# Nanobody mutations against a hemerythrin domain-containing protein

The target was a hemerythrin domain-containing protein from *Acidithiobacillus ferriphilus*.

Target sequence: TRIRRYFHMAGPAHHADEENQLFPWLLARPDFPSMLRAVVRNLTDQHRQLEGAWRVLDADLLAVESGEQPEALHLEPFISMNRAHVALENGEIFPVAEKLLEEGVARRLGAAMAKRRAEES

Starting nanobody (numbered sequentially, like the target): QVQLVESGGGLVQPGGSLRLSCVDSRSTLGINYMNWYRQAPGKERELVAALIPYWQPLYADSVKGRFTISRDNAKNTVYLQMRDLKPEDTAVYYCNLVNVRTQERTPWGQGTQVTVSS

Predicted structure:
């Protein structure tokens, strides 16, 4: 269950936050680099594939917990796929998102102070 | 220490082709994701293509169908095959590796100039 907890920390809830909040916010901005739009679509597709791979692995882990003998655990392919996915997000998307957010925060601080919708990441 | 050298650029007419190479004589390409970026005059460096372990290659929309990223592990070389080149592809092209475990990026090299002009 540390493996199952690991996925919850980096898995579907994290994917949903990106897909429901971060990615739409980036895509709506006129200053978002157009070449990164393909990256966002690719990351969204990768989320589905990772969630599918996790469901298979989770079923195998539950079987082991109940005393069954699975043929093989596909842990290493899942870990490798997830690491490459996270590296792509950290290398290509998050730096741009951070820069755009910082510019937005600076603009708001120059306006009225009563409007504090903190959007720092 | 990783040392990346880009080559294969040049002057080409619209519709032409070039193949860029990126050589690393000191390391394996194994667990790194590998990128090609480009930087046109007065613009920021931008991602063009990525070769990602365990995933399909990624391409910017502006180059899809025209560019192909690949690698040759025996030669420690990453390629960018560019076809149907357009004036807007004019830029200095850079390759870069990112270690997927540490997320460290290799230093930027000198790049290779691609110029597409009549």
């Amino acid at each position: 269950t540390r493996i199952r907890r690991y996925f919850h920390m980096a898995g579907p809830a994290h994917h949903a936050d990106e897909e429901n909040q971060l990615f739409p916010w980036l895509l709506a901005r006129p200053d978002f680099p157009s070449m990164l739009r393909a990256v966002v679509r690719n990351l969204t597709d990768q989320h589905r594939q990772l969630e599918g791979a996790w469901r298979v692995l989770d079923a195998d882990l539950l079987a082991v917990e109940s005393g069954e003998q699975p043929e093989a655990l596909h842990l290493e392919p899942f870990i490798s796929m997830n690491r490459a996915h996270v590296a792509l997000e950290n290398g290509e998307i998050f730096p741009v998102a951070e820069k755009l957010l910082e510019e937005g925060v600076a603009r708001r601080l120059g306006a009225a102070m009563a409007k504090r919708r903190a959007e720092e990441s | 220490q990783v040392q990346l050298v880009e080559s294969g650029g040049g002057l080409v007419q619209p519709g032409g082709s070039l193949r860029l190479s990126c050589v690393d004589s000191r390391s394996t390409l194994g667990i790194n994701y590998m990128n090609w970026y480009r930087q046109a005059p007065g613009k920021e460096r931008e991602l063009v293509a990525a070769l990602i372990p365990y995933w399909q290659p990624l391409y910017a929309d502006s180059v899809k169908g025209r560019f192909t990223i690949s690698r040759d592990n025996a030669k420690n070389t990453v390629y960018l095959q560019m076809r149907d080149l357009k004036p807007e592809d004019t830029a200095v092209y850079y390759c870069n590796l990112v270690n997927v475990r540490t997320q460290e990026r290799t230093p930027w090299g000198q790049g290779t100039q691609v110029t597409v002009s009549s």

All structures here were computer-generated, and the binding effects were predicted from them rather than measured.

## The CDR2 and CDR3 loops

The binder was altered by Y54F, and its predicted grip on the target stayed about as it was. In CDR2, Tyr54 had rested against the target's Ser80 and Met81, and phenylalanine did the same, so the hydroxyl seemed dispensable. The starting design remained the baseline.

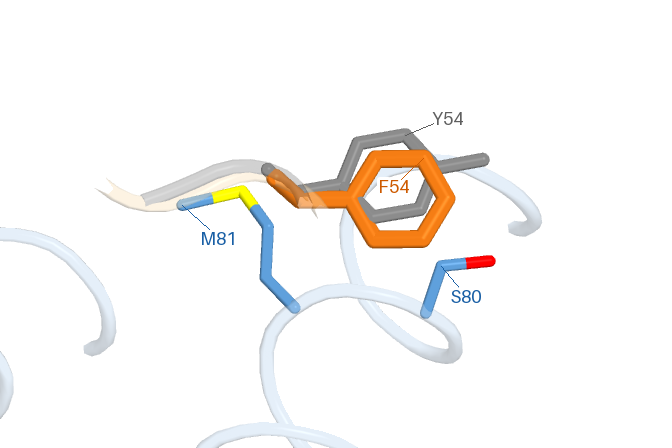
Y54F beside the target's Ser80 and Met81, with the old side chain in gray, the new one in orange and target residues in blue. Each close-up shows one of several predicted models, with close polar atoms joined by dashes; the description keeps to bonds found in a majority of the models.

In the model, R105L appeared to compromise binding severely. Arg105, in CDR3, had formed a salt bridge with the target's Glu92 and a hydrogen bond to the backbone of Gly91. The mutant could not be placed reliably on the target and was dropped. A nonpolar side chain was probably a poor neighbor for that acidic patch.

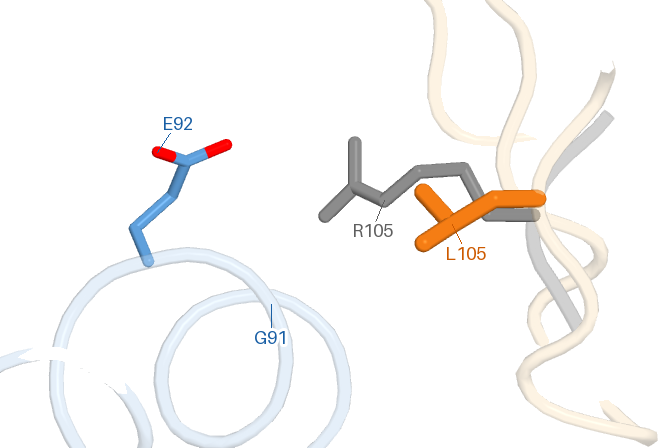
R105L with the target's Gly91 and Glu92.

Y54D left predicted binding essentially unchanged. Aspartate hydrogen-bonded to the target's Ser80 and still lay against Met81. The new bond may have offset the smaller contact surface, but either way the position did not seem to need a ring. The baseline kept tyrosine.

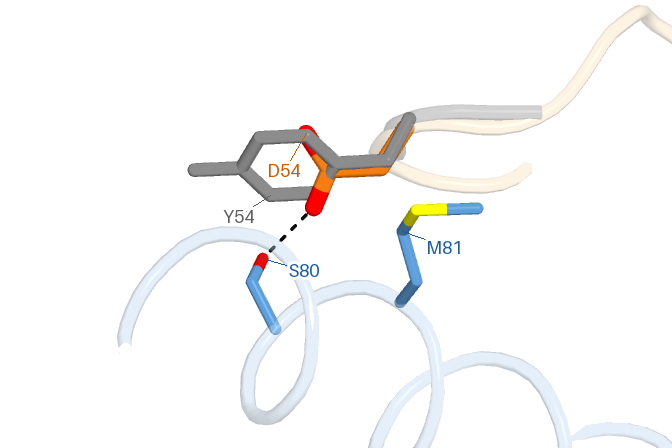
Y54D with the target's Ser80 and Met81.

The Q103S mutant was predicted to be about as able to bind as the baseline. Gln103, in CDR3, had leaned on the target's Ala87 and Asn90 while hydrogen-bonding to Asn90. Serine kept only the hydrogen bond, suggesting that the longer side chain's packing added little. It was not adopted.

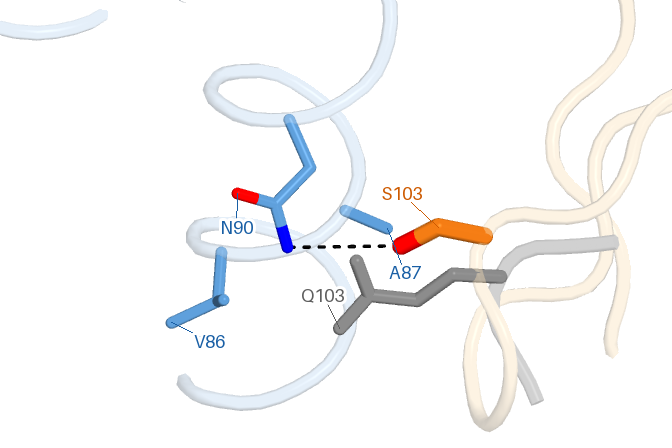
Q103S with the target's Val86, Ala87 and Asn90.

## CDR1 and the neighboring CDR2 residues

The binder was changed by Y33I, and the computed result was stronger binding. Tyr33, in CDR1, had covered the target's Ala87 and Leu88 and hydrogen-bonded to Glu92. Isoleucine gave up that bond but kept both nonpolar contacts, while the binder's Leu58 lost touch with the target's Ala38.

The contacts alone did not explain the gain. A compact aliphatic side chain may simply have fitted the alanine and leucine surface better. This mutant became the baseline.

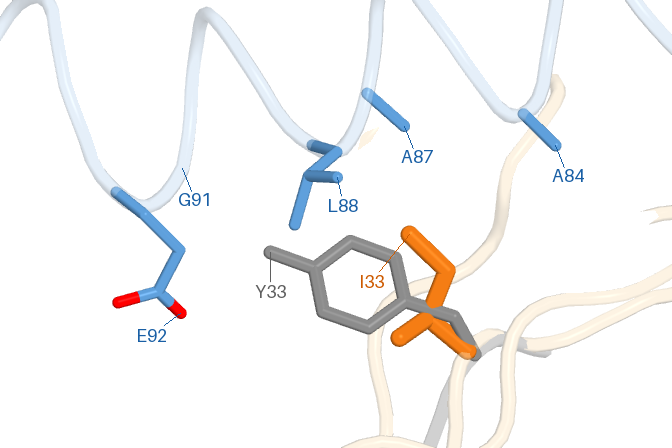
Y33I with the target's Ala84, Ala87, Leu88, Gly91 and Glu92.

With P53V, the binder's modelled grip loosened sharply. Pro53, in CDR2, had only grazed the target's Ala84, and valine made no consistent contact. The binder's Ile33 and Tyr54 picked up the target's Ala84 and Pro77, respectively, but in CDR3, Gln103 lost Asn90 and Arg105 lost its hydrogen bond to Gly91.

Such scattered changes suggested that proline's constrained backbone had shaped the loop and thereby helped seat the whole binder. Proline was retained.

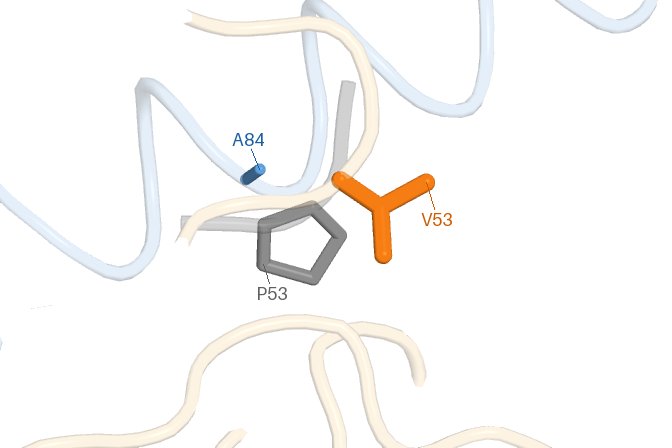
P53V with the target's Ala84.

L58F appeared to be neutral for predicted binding. Leu58, in CDR2, had sat against the target's Val39 and Asn42, and phenylalanine also reached Ala38. There seemed to be room for a ring but little reward for it, so the baseline stood.

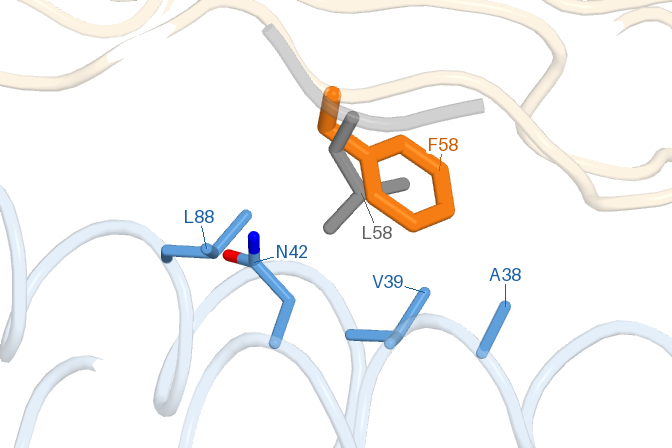
L58F with the target's Ala38, Val39, Asn42 and Leu88.

W55F strengthened predicted binding. Trp55, in CDR2, had nestled among the target's Gln46, Gln49, Leu50 and Met81, with a hydrogen bond to the Met81 backbone. Phenylalanine could not make that bond, but it kept the packing and added His85. The backbone of the binder's Gln56 also gained a hydrogen bond to the target's Asn42.

The smaller ring probably settled more comfortably between the helices. The gain came despite losing the hydrogen bond from the binder's Arg105 to Gly91 and a salt bridge between the binder's Glu44 and the target's Lys99. The new baseline carried both Y33I and W55F.

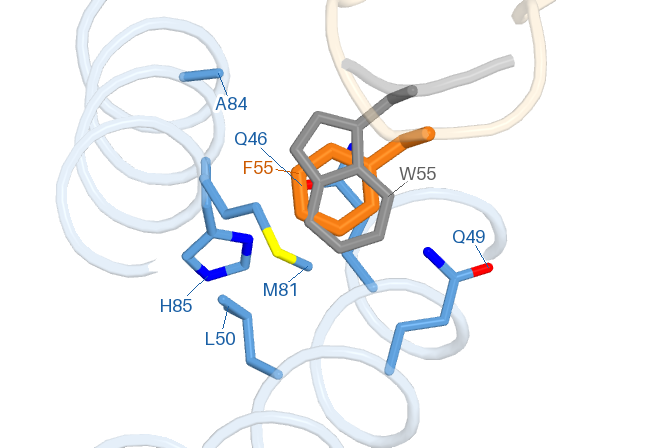
W55F with the target's Gln46, Gln49, Leu50, Met81, Ala84 and His85.

## CDR3 and the pocket around Met81

The V100T mutant was expected to bind about as well as the baseline. Threonine resembles valine in shape, and it met the target's Arg83 and Ala84 just as Val100 had. This CDR3 site apparently tolerated a hydroxyl without benefiting from it, and valine stayed.

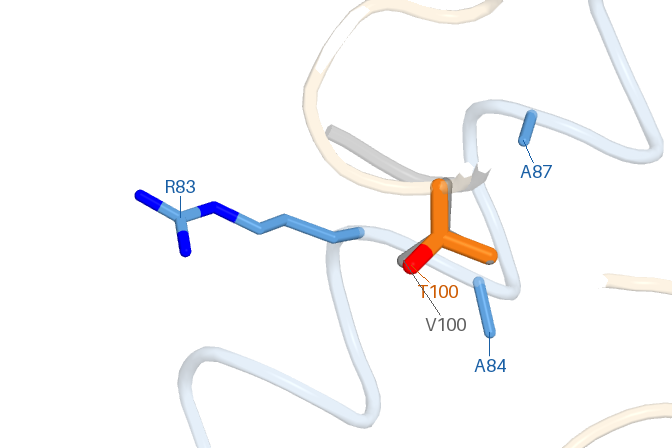
V100T with the target's Arg83, Ala84 and Ala87.

After the F55L mutation, predicted binding was impaired. Leucine still touched the target's Gln46, Gln49 and Met81, but no longer Leu50 or His85. The binder's Gln56 lost its hydrogen bond to Asn42, Ile33 traded the target's Ala87 and Leu88 for Ala84, and Tyr54 picked up Pro77.

Leucine probably underfilled a pocket better suited to a flat ring, allowing the binder to shift. The baseline kept phenylalanine.

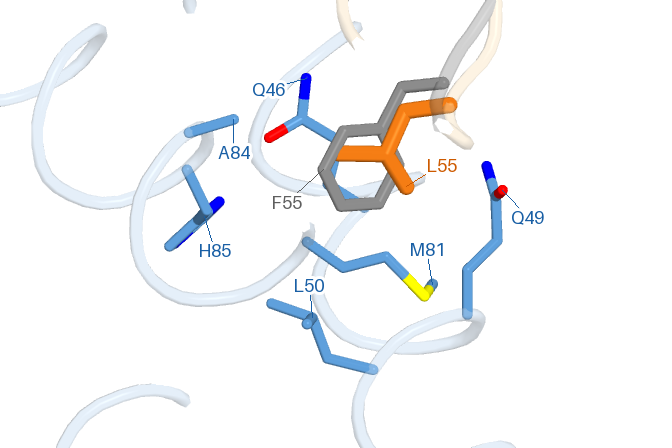
F55L with the target's Gln46, Gln49, Leu50, Met81, Ala84 and His85.

R105K left the binder's computed grip much as it was. Lysine lost arginine's salt bridge to the target's Glu92 and merely brushed Gly91, so that particular bridge seemed unnecessary. Taken with the earlier leucine mutant, this suggested that a positive, or at least polar, side chain mattered more than an exact pairing. Arginine was kept.

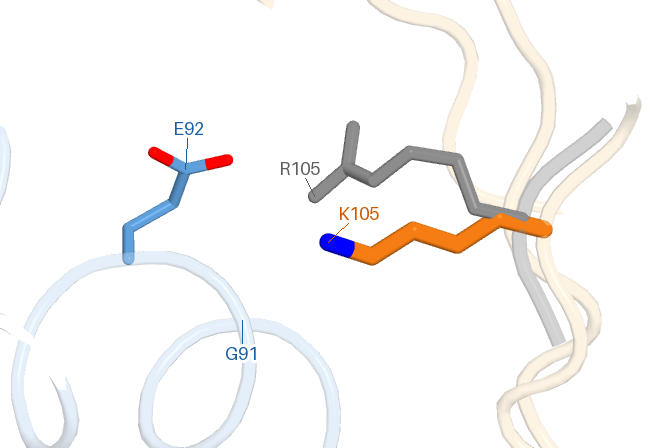
R105K with the target's Gly91 and Glu92.

According to the modelling, V100Y appeared neutral. Tyrosine preserved valine's contacts with the target's Arg83 and Ala84 and extended to Ser80. Since both threonine and a large ring were tolerated, the site was probably fairly open. The baseline did not change.

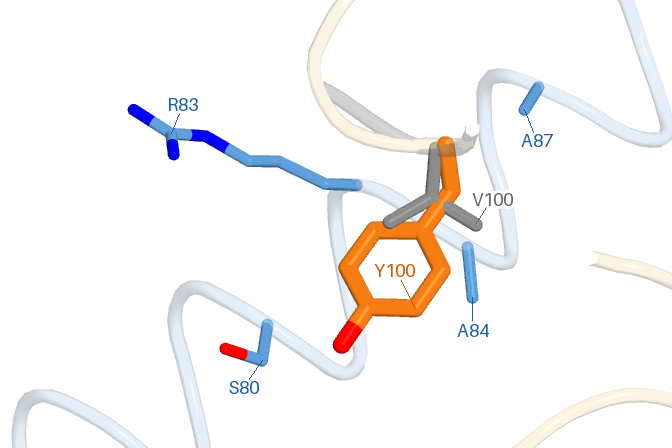
V100Y with the target's Ser80, Arg83, Ala84 and Ala87.

## CDR2 along the Asn42 helix

I52M weakened predicted binding and was not kept. Ile52, in CDR2, had made only glancing contact with the target's Asn42, Gln46, Ala84 and Leu88. Methionine lost the Ala84 contact, while the binder's Tyr54 gained Pro77. These small differences did not clearly account for the drop, though branched isoleucine may have supported the loop better than flexible methionine.

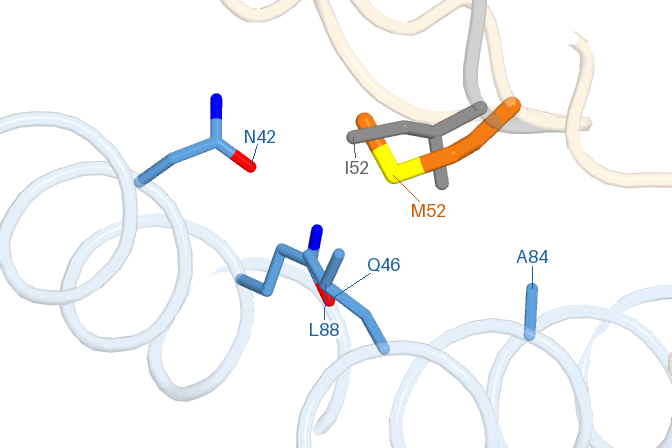
I52M with the target's Asn42, Gln46, Ala84 and Leu88.

The L58A mutant was predicted to bind about as well as the baseline. Alanine kept leucine's contact with the target's Asn42 but lost Val39. Meanwhile, the binder's Ile52 settled against Leu88, Pro53 against Ala84, and the Pro57 backbone hydrogen-bonded to Asn42. These neighbors may have compensated for the missing bulk. Leucine remained.

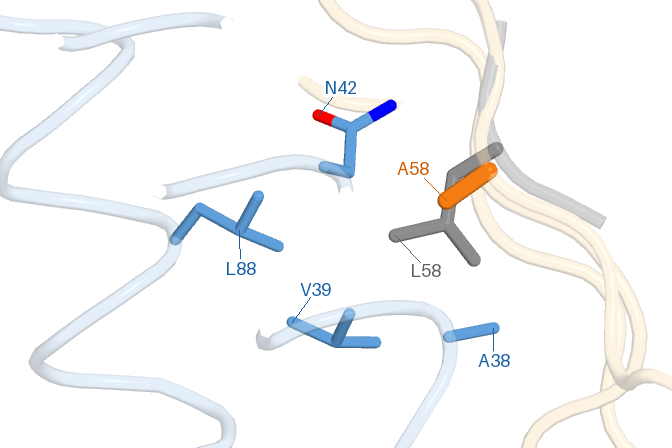
L58A with the target's Ala38, Val39, Asn42 and Leu88.

The binder was changed by F55N, and a large loss of predicted binding followed. Phenylalanine had occupied the target pocket formed by Gln46, Gln49, Leu50, Met81 and His85, whereas the mutant had no dependable bound arrangement and was set aside. Small, polar asparagine probably could not replace the ring's broad nonpolar surface, even with glutamines nearby.

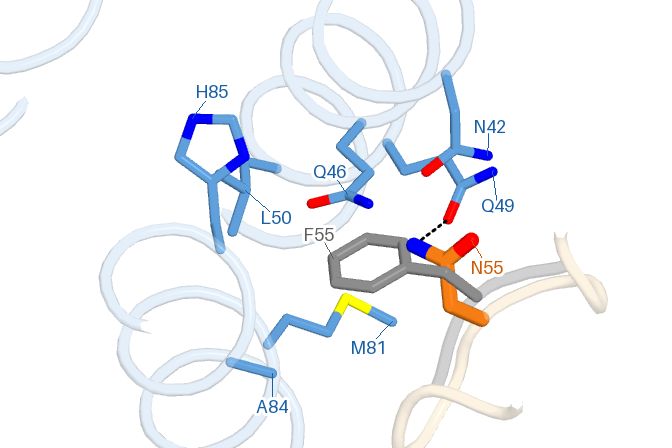
F55N with the target's Asn42, Gln46, Gln49, Leu50, Met81, Ala84 and His85.

With L58I, the modelled grip stayed about the same. Isoleucine added the target's Ala38 and Leu88 to the existing Val39 and Asn42 contacts. The binder's Ile52 gained Leu88 and Ala60 gained Met35, but Phe55 lost His85. As with the other mutations at this position, rearranged packing brought no net benefit, and the baseline held.

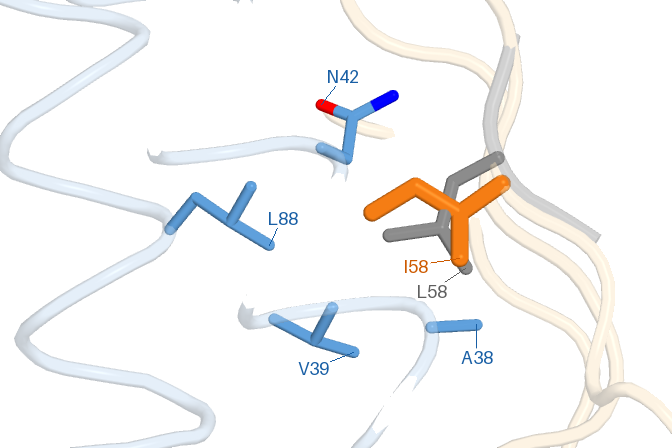
L58I with the target's Ala38, Val39, Asn42 and Leu88.

## The whole interface

The best design combined Y33I and W55F. It was predicted to bind far better than the starting nanobody, with moderate confidence in the modelled interface.

Final sequence: QVQLVESGGGLVQPGGSLRLSCVDSRSTLGINIMNWYRQAPGKERELVAALIPYFQPLYADSVKGRFTISRDNAKNTVYLQMRDLKPEDTAVYYCNLVNVRTQERTPWGQGTQVTVSS

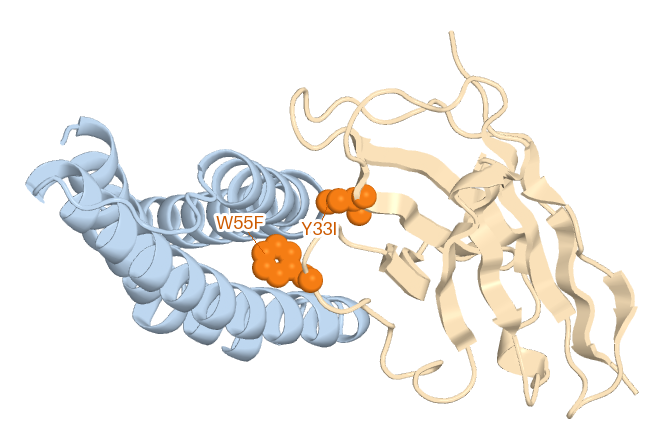
The final complex, with the target in pale blue, the binder in pale orange and the side chains that differ from the start as orange spheres.

The predictions favored well-fitted nonpolar side chains at two binder positions. Position 55 needed an aromatic ring, preferably phenylalanine, in the target pocket around Leu50, Met81 and His85. Position 33 did better with isoleucine than tyrosine against the target's Ala87 and Leu88. Both mutations gave up a hydrogen bond and still came out ahead.

They also favored keeping the binder's Ile52 and Pro53, probably for loop shape, and arginine or lysine at 105 near the target's Glu92. Binder positions 54, 58, 100 and 103 tolerated every replacement tried without improving. The framework contacts were never tested by mutation: Tyr37 and Leu47 with the target's Glu92, Glu46 with Met35, and Asp61 with Arg41.

On these predictions, the binder changes to avoid were leucine or especially asparagine at 55, methionine at 52, valine at 53 and leucine at 105.